An isoleucine in a loop rich in proline and glycine marks the binding site on the target, a DUF4280 domain-containing protein from Actinomycetes. A second proline-rich loop and short stretches of strand complete the site. The binder is a helical miniprotein of 94 residues. All structures and all gains or losses in binding are computed, and none has been checked by experiment.

Target sequence: MATVLTTGSQLQCAHGGSVTLTGGRSALKVDGKPVIARADVMGATISGCSTPTSSPPAPVTKPCLAVTSLIAGESTNLSAGGMKVLTTDARGLTDGIAPDGPGQWSSKSAGHSKLSAS

Starting binder sequence: SDEDEEFENMPPTPEGLEKLMVATIAAAAKDGANKDAWKVVKMILKLPSEGYDSKKGKKIMKKLIKKMAKVDDVPPKLKKLYKAFAKLLKKMLS

Here is the predicted structure of the unmutated complex.
């Protein structure tokens, strides 16, 4: 059981970038905010990532600009509009690059404690 | 090493692919991959957004396998990771 994510939830990359959610699944709302699904995070813009841009001879780095994968956090027991709802277990990769690998994003806060799914 | 063996035997799942992506991109960033190796990294990063079961995603997988085999003058760790990655992609396509 994990808390359901909405358009009011905070999703971040590992270096402080914020994922911009422009919409959600209006078939289900929490506190007046639509829940979100895979389609709402894939390709979502990231802003404020602190990873610098660097090129050779230094190690190559690039800030996170977009979500590129969702690897966990789709609910198995809750859907909205025929799409699986995401929970605070949601995570994946970004297009960012750092010496420790590609950028990674995850849920920072659901922004509520009212609805959970598994 | 144990890490090298793990990557060569990675299960053909999205989670296994993600582990290889993380390791491969870290090696390319840290150890000074050349321009051809970076073209491969850019293609790797496109794959999740296209999907692993889609026609376009499978086309990217096939192209990745060919390009990874041709990249020269890269650190031994990166070369081993490309080999493991290509092996995993072949399993996912079969």

In the starting model, binder helix 2 sets Glu15 and Glu18 against target Ile71, and lays Val22, Ile25 and Ala26 along the target loop running from that isoleucine, Ile97, to Pro102. Binder Ala29 shares a backbone hydrogen bond with target Val60. From helix 3, Trp38 and Leu45 meet target Ile97, and Pro48 meets target Ser69. Each mutant is built on the best design so far, the working design, and compared with it.

The I25V/A33I mutant leaves predicted binding about the same. Valine, one carbon shorter than isoleucine, keeps target Gly101 and Pro102 but no longer reaches Ile97, while Ile33, in the binder loop after helix 2, only grazes target Pro56. The starting sequence remains the working design.

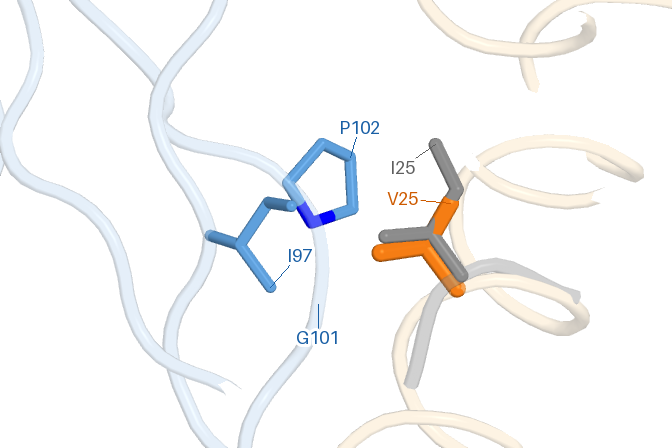
I25V beside target Ile97, Gly101 and Pro102, with the old side chain in gray, the new one in orange and target residues in blue. Dashes in these pictures mark polar contacts in a single prediction; the description keeps to bonds found in a majority of the models.

With V22I/A26L, the modelled interaction gets much weaker, and the pair is dropped. Binder Val22 and Ala26 rest on target Pro102 and Asp100, respectively, whereas the mutant cannot be placed reliably on the target. Larger side chains may crowd this close approach between helix and loop, although neither edit can be blamed alone.

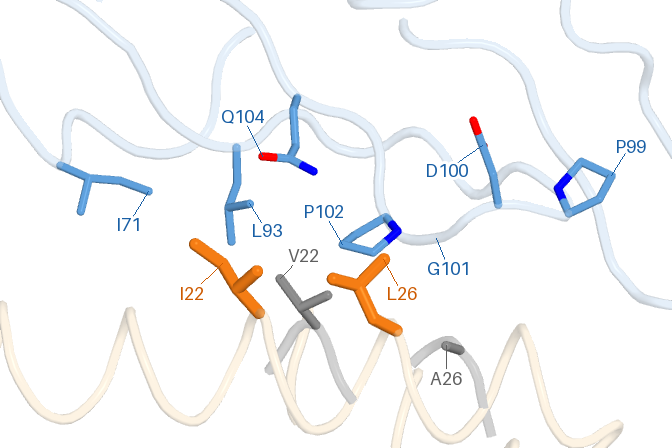
V22I/A26L with target Ile71, Leu93, Gln104 and the loop from Pro99 to Pro102.

I25V/W38Y comes out ahead in the prediction and becomes the working design. Both binder positions give up target Ile97, with Val25 staying on Gly101 and Pro102 and Tyr38 on Val60. Farther along helix 3, Ser49 gains contact with target Thr68. The smaller side chains may let the binder settle differently, but this comparison does not separate their effects.

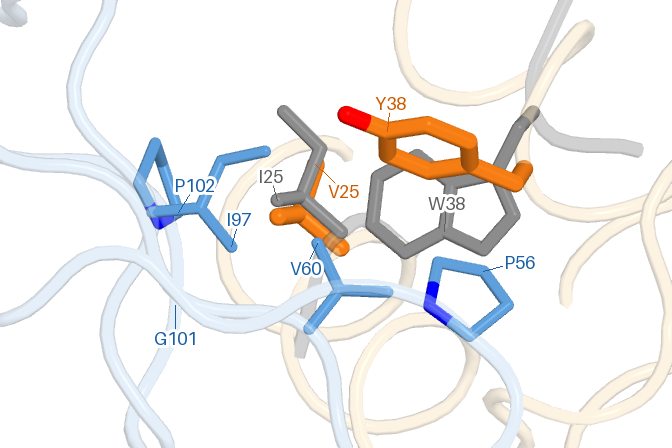
I25V/W38Y with target Pro56, Val60, Ile97, Gly101 and Pro102.

Predicted binding is much weaker for P48N, which is discarded. Binder Pro48 lies against target Ser69, and with asparagine there the model finds no dependable arrangement of the complex. A plausible reason is that a polar amide, which needs hydrogen-bond partners, fits this spot less well than a compact nonpolar ring.

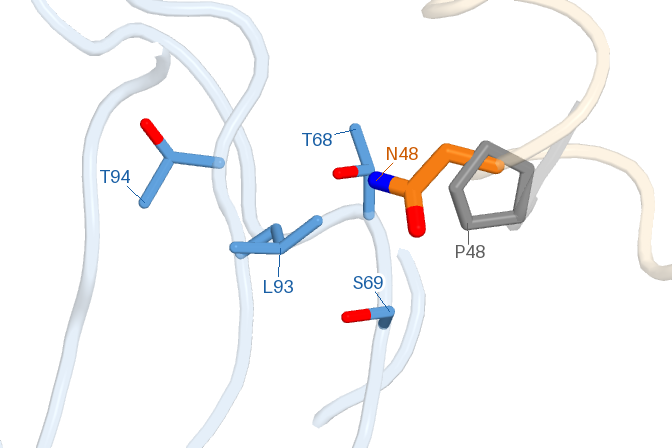
P48N laid onto the earlier design's pose, with target Thr68, Ser69, Leu93 and Thr94.

A33I makes the modelled interaction much stronger and is carried forward. Where alanine only brushes target Pro57, isoleucine settles against Val60, a good hydrophobic match. Binder Val25 now reaches target Ile97 and Tyr38 reaches Pro56, although binder Ala26 leaves Asp100 and Ala29 loses its backbone hydrogen bond to Val60. This design differs from the neutral I25V/A33I mutant only in having tyrosine at position 38, so the benefit of Ile33 appears to depend on that residue. The bulkier tryptophan may deny it access to Val60.

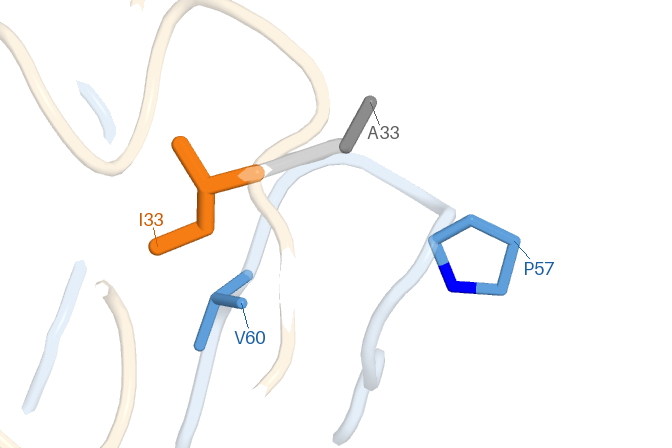
A33I with target Pro57 and Val60.

T24I comes out behind in the prediction, so threonine stays. Neither side chain at this helix 2 position makes lasting contact with the target, and the contacts do not explain the loss.

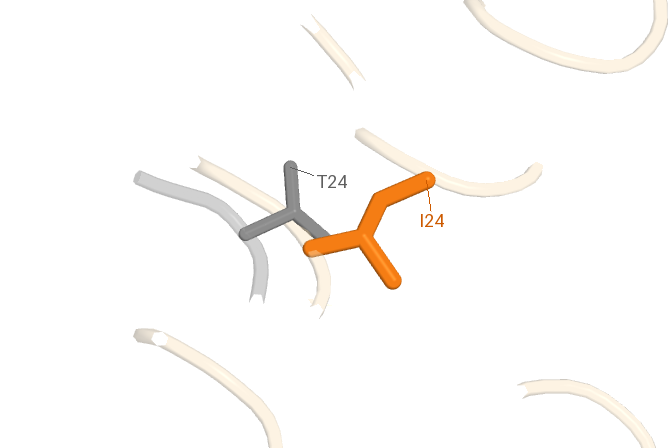
T24I, with no target residue near enough to be drawn.

For V22K/P48G, predicted binding is essentially unchanged, and neither edit is kept. Binder Lys22 retains target Pro102 and adds a hydrogen bond to Gln104, but brings its positive charge near Arg91. Gly48 only skims target Ser69 and Leu93. Elsewhere, binder Ala29 and Lys30 gain target Pro99, while Glu18 loses Leu93 and Val25 loses Ile97. These gains and losses may cancel. Proline is evidently not indispensable at position 48, at least alongside Lys22.

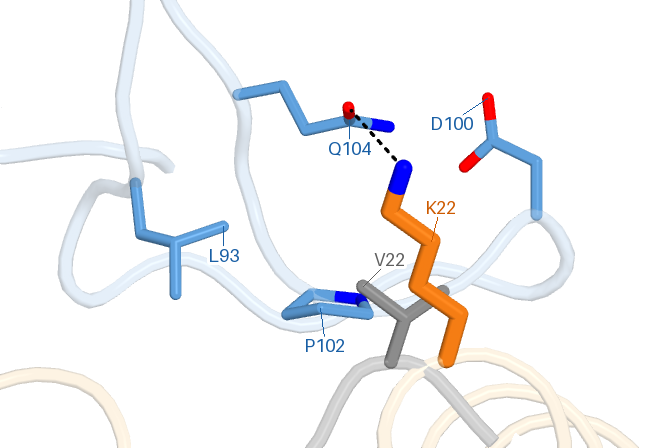
V22K with target Leu93, Asp100, Pro102 and Gln104.

The E18S/S49D mutant falls far behind in the prediction and is set aside. Binder Glu18 lies against target Ile71 and Leu93, probably using its methylene groups, and the short serine hardly reaches them. At position 49, serine's packing and backbone hydrogen bond with target Thr68 give way to an aspartate that forms a salt bridge with Arg38, touches Ser69 and hydrogen-bonds to the Leu70 backbone. The new polar contacts apparently do not repay what is lost, though either edit could be responsible.

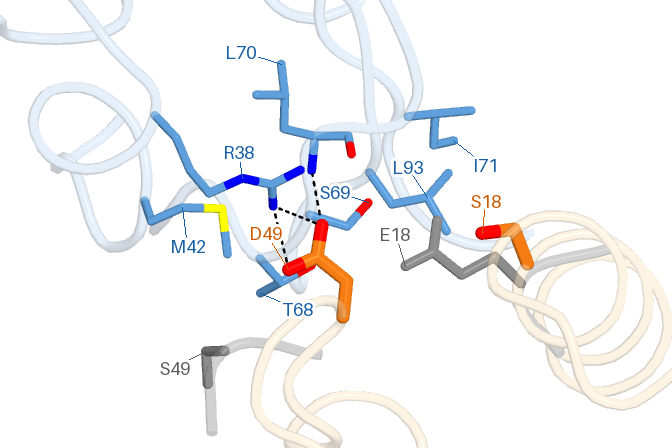
E18S/S49D with the old binder laid onto the new pose, among target residues including Arg38, Thr68, Ser69, Leu70, Ile71 and Leu93.

With P48Q, the modelled interaction gets much weaker, and proline is retained. As with asparagine, a design that rests on target Ser69 gives way to one with no trustworthy bound position. Since glycine is tolerated in a double mutant, the trouble seems to lie in accommodating an amide side chain more than in losing proline's rigidity.

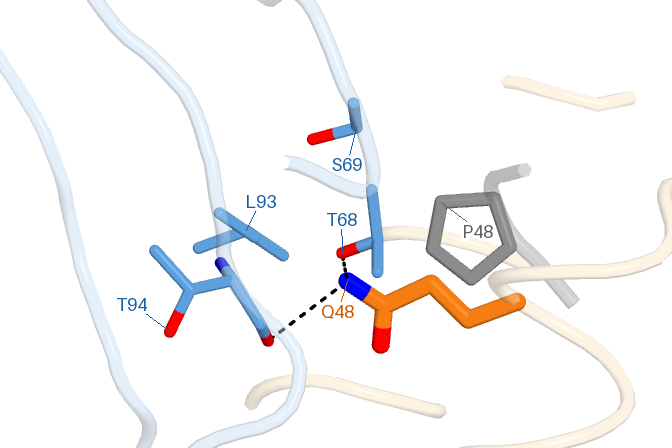
P48Q with target Thr68, Ser69, Leu93 and Thr94.

Predicted binding is stronger for K30R/K42L, and both edits join the working design. Binder Lys30 has only a glancing contact with target Pro59, whereas Arg30 lies against Pro99 and hydrogen-bonds to its backbone, a natural role for a long side chain tipped with donors. On helix 3, Leu42 lightly touches target Lys62 and Ile97, where lysine has no persistent partner. Binder Ala26 also regains target Asp100. Arginine makes the more visible contacts, but the gain belongs to the pair.

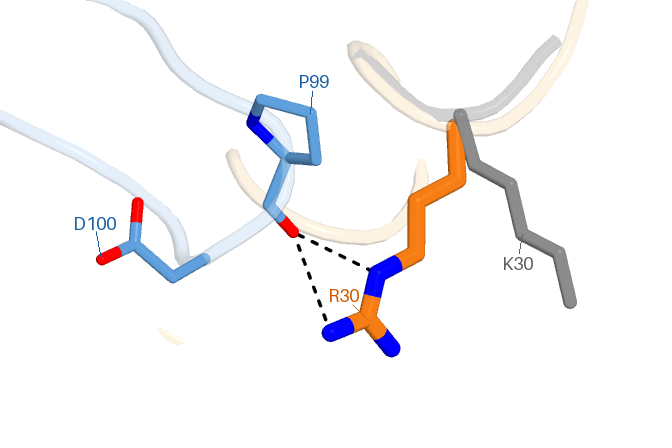
K30R with target Pro99 and Asp100.

D31E/K35S comes out level in the prediction and is not adopted. Binder loop position 31 stays free of the target with either acid, and position 35 on helix 3 just grazes target Pro56 as lysine or serine.

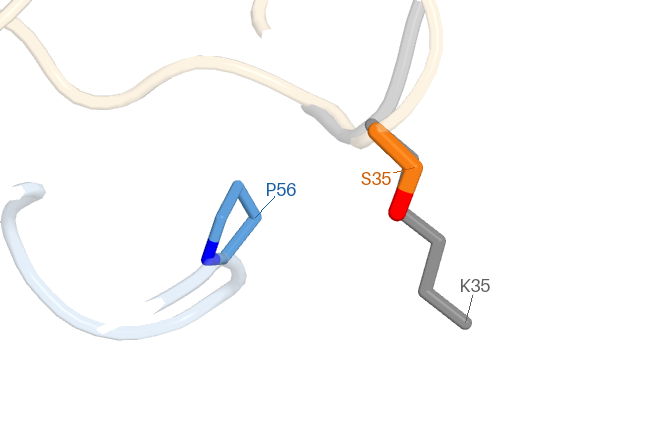
K35S with target Pro56.

L42E leaves predicted binding much weaker, so leucine stays. The light contacts with target Lys62 and Ile97 disappear, and glutamate forms no stable salt bridge with that lysine. Binder Ala26 and Leu45 also lose target Asp100 and Asp95, respectively, while Ala29 gains Ala98. A carboxylate may be poorly suited to the neighborhood of nonpolar Ile97 and its acidic loop. Even a position with faint contacts can therefore matter.

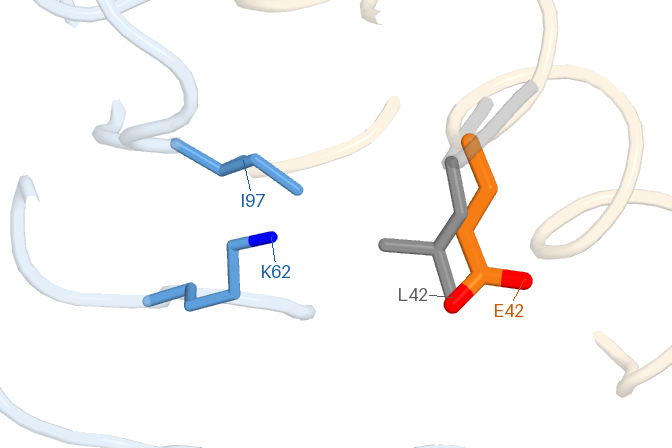
L42E with target Lys62 and Ile97.

The modelled interaction gets much weaker with M21G/L42Q, which is rejected. Binder Met21 brushes target Leu93 and Pro102, and Leu42 brushes Lys62 and Ile97, but neither replacement holds any contact. Binder Glu18 also loses target Leu93, and Ala26 loses Asp100. The result fits a preference for a nonpolar residue at position 42, but glycine could also destabilize helix 2.

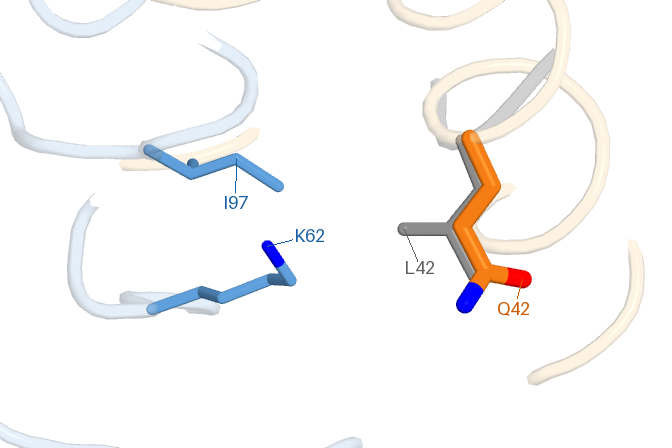
L42Q with target Lys62 and Ile97.

E50L/K67L makes no appreciable difference to predicted binding, and the working design stands. These positions, on binder helices 3 and 4, do not engage the target before or after, so the added hydrophobic surface finds no partner there. Binder Glu18 loses target Leu93 without evident cost.

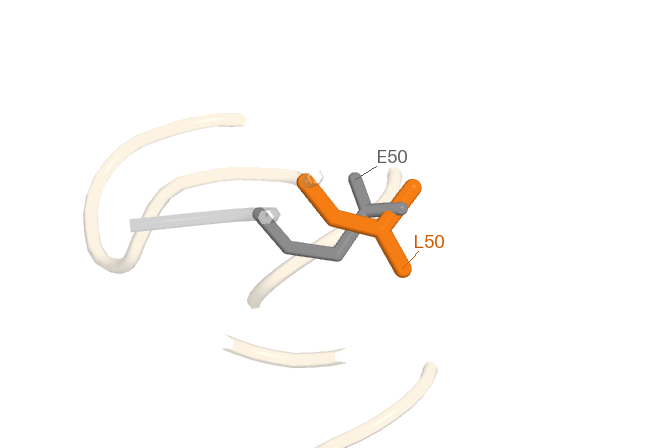
E50L, with no target residue close enough to appear.

K35S on its own ties with the working design in the prediction and is not kept. Either side chain only skims target Pro56. In agreement with D31E/K35S, this suggests that the length and charge of the binder's lysine contribute little.

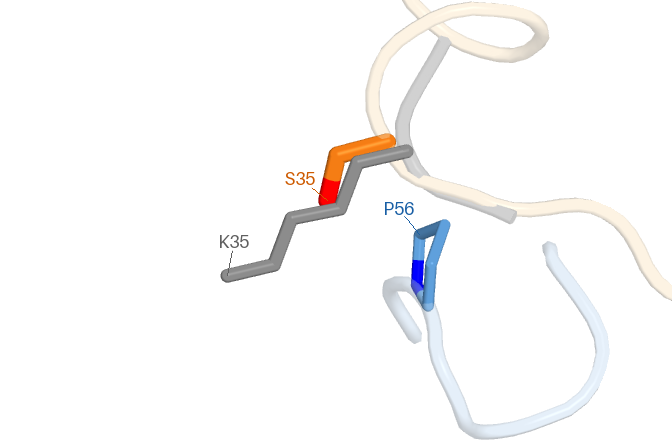
K35S beside target Pro56.

N34V comes out far behind in the prediction and is dropped. Both residues make only marginal contact with target Pro56, so the contacts offer no explanation. Asparagine can adopt backbone conformations that β-branched valine disfavors, and the edit may distort the binder loop that presents Ile33.

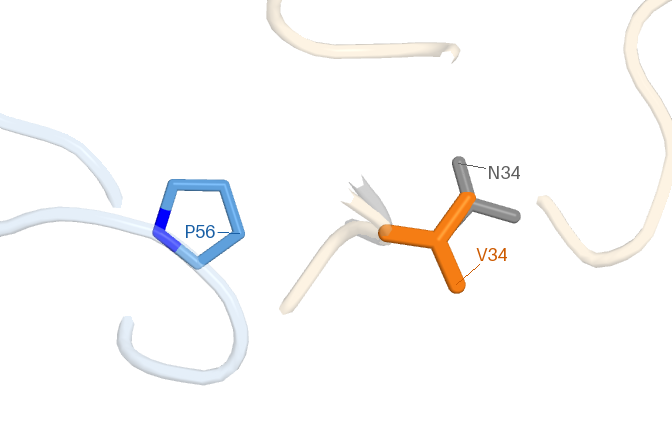
N34V with target Pro56.

With S54T/V74I, the modelled interaction holds steady, and the edits are not taken up. Both are conservative changes in binder loops that have no sustained contact with the target. Binder Leu45 picks up target Pro102, to no clear advantage.

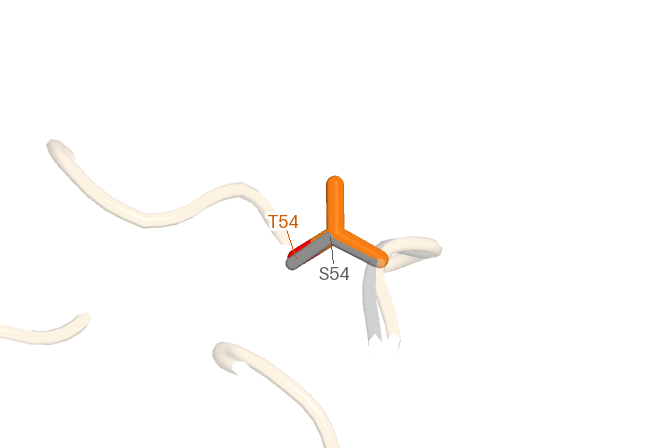
S54T, with no target residue within drawing range.

Predicted binding is about the same for V40I, so valine remains. This helix 3 position does not engage the target with either side chain. Binder Leu45 again gains target Pro102 without a discernible benefit.

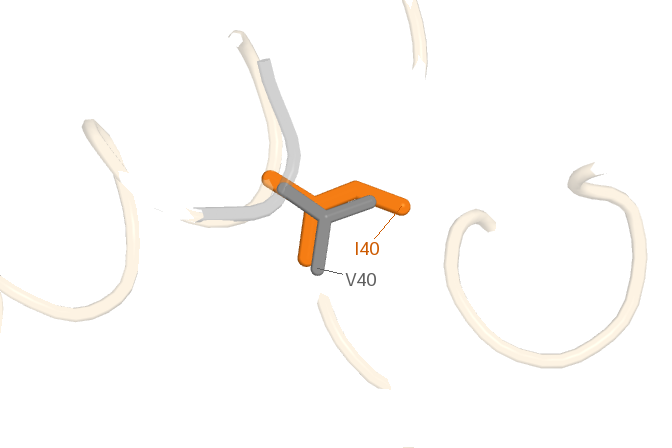
V40I, with no target residue near enough to be shown.

The best design overall carries I25V/K30R/A33I/W38Y/K42L, and its predicted binding is much stronger than that of the starting binder, with a confidently modelled interface.

Final binder sequence: SDEDEEFENMPPTPEGLEKLMVATVAAAARDGINKDAYKVVLMILKLPSEGYDSKKGKKIMKKLIKKMAKVDDVPPKLKKLYKAFAKLLKKMLS

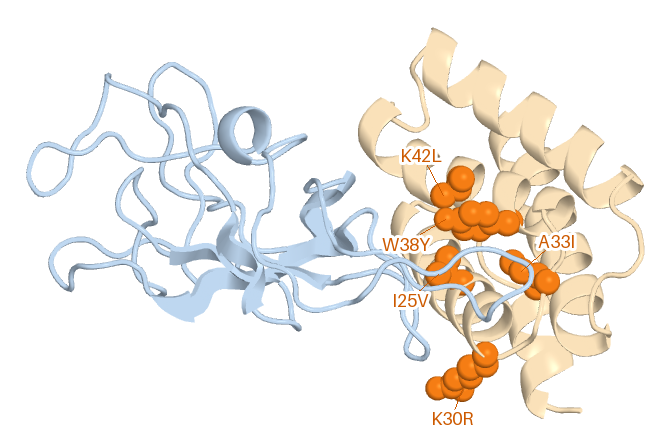
The whole final complex, with the target in pale blue, the binder in pale orange and side chains that differ from the start as orange spheres.

Against this target, the predictions favor closely fitted, mostly nonpolar contacts with the two loops. On binder helix 2, modest side chains at Val22, Val25 and Ala26 cover target Ile97 and Asp100 to Pro102, while Arg30 offers a hydrogen bond to the Pro99 backbone. Target Val60 is best served by a branched hydrophobic residue at binder position 33 together with tyrosine, in preference to tryptophan, at 38. Leucines at binder positions 42 and 45 suit the surroundings of target Ile97. Along the strands, the favored design keeps the long Glu18 over target Ile71 and Leu93, a compact residue at 48, and Ser49 paired backbone to backbone with target Thr68.

The predictions disfavor amide side chains at binder position 48, glutamate at 42, valine at 34 and, less severely, isoleucine at 24. They also disfavor enlarging positions 22 and 26 together, and the pairs E18S/S49D and M21G/L42Q, in which the individual effects remain unresolved. The edits tried away from the interface bring no predicted gain, and a new salt bridge or hydrogen bond is no assurance of one when existing packing is lost with it.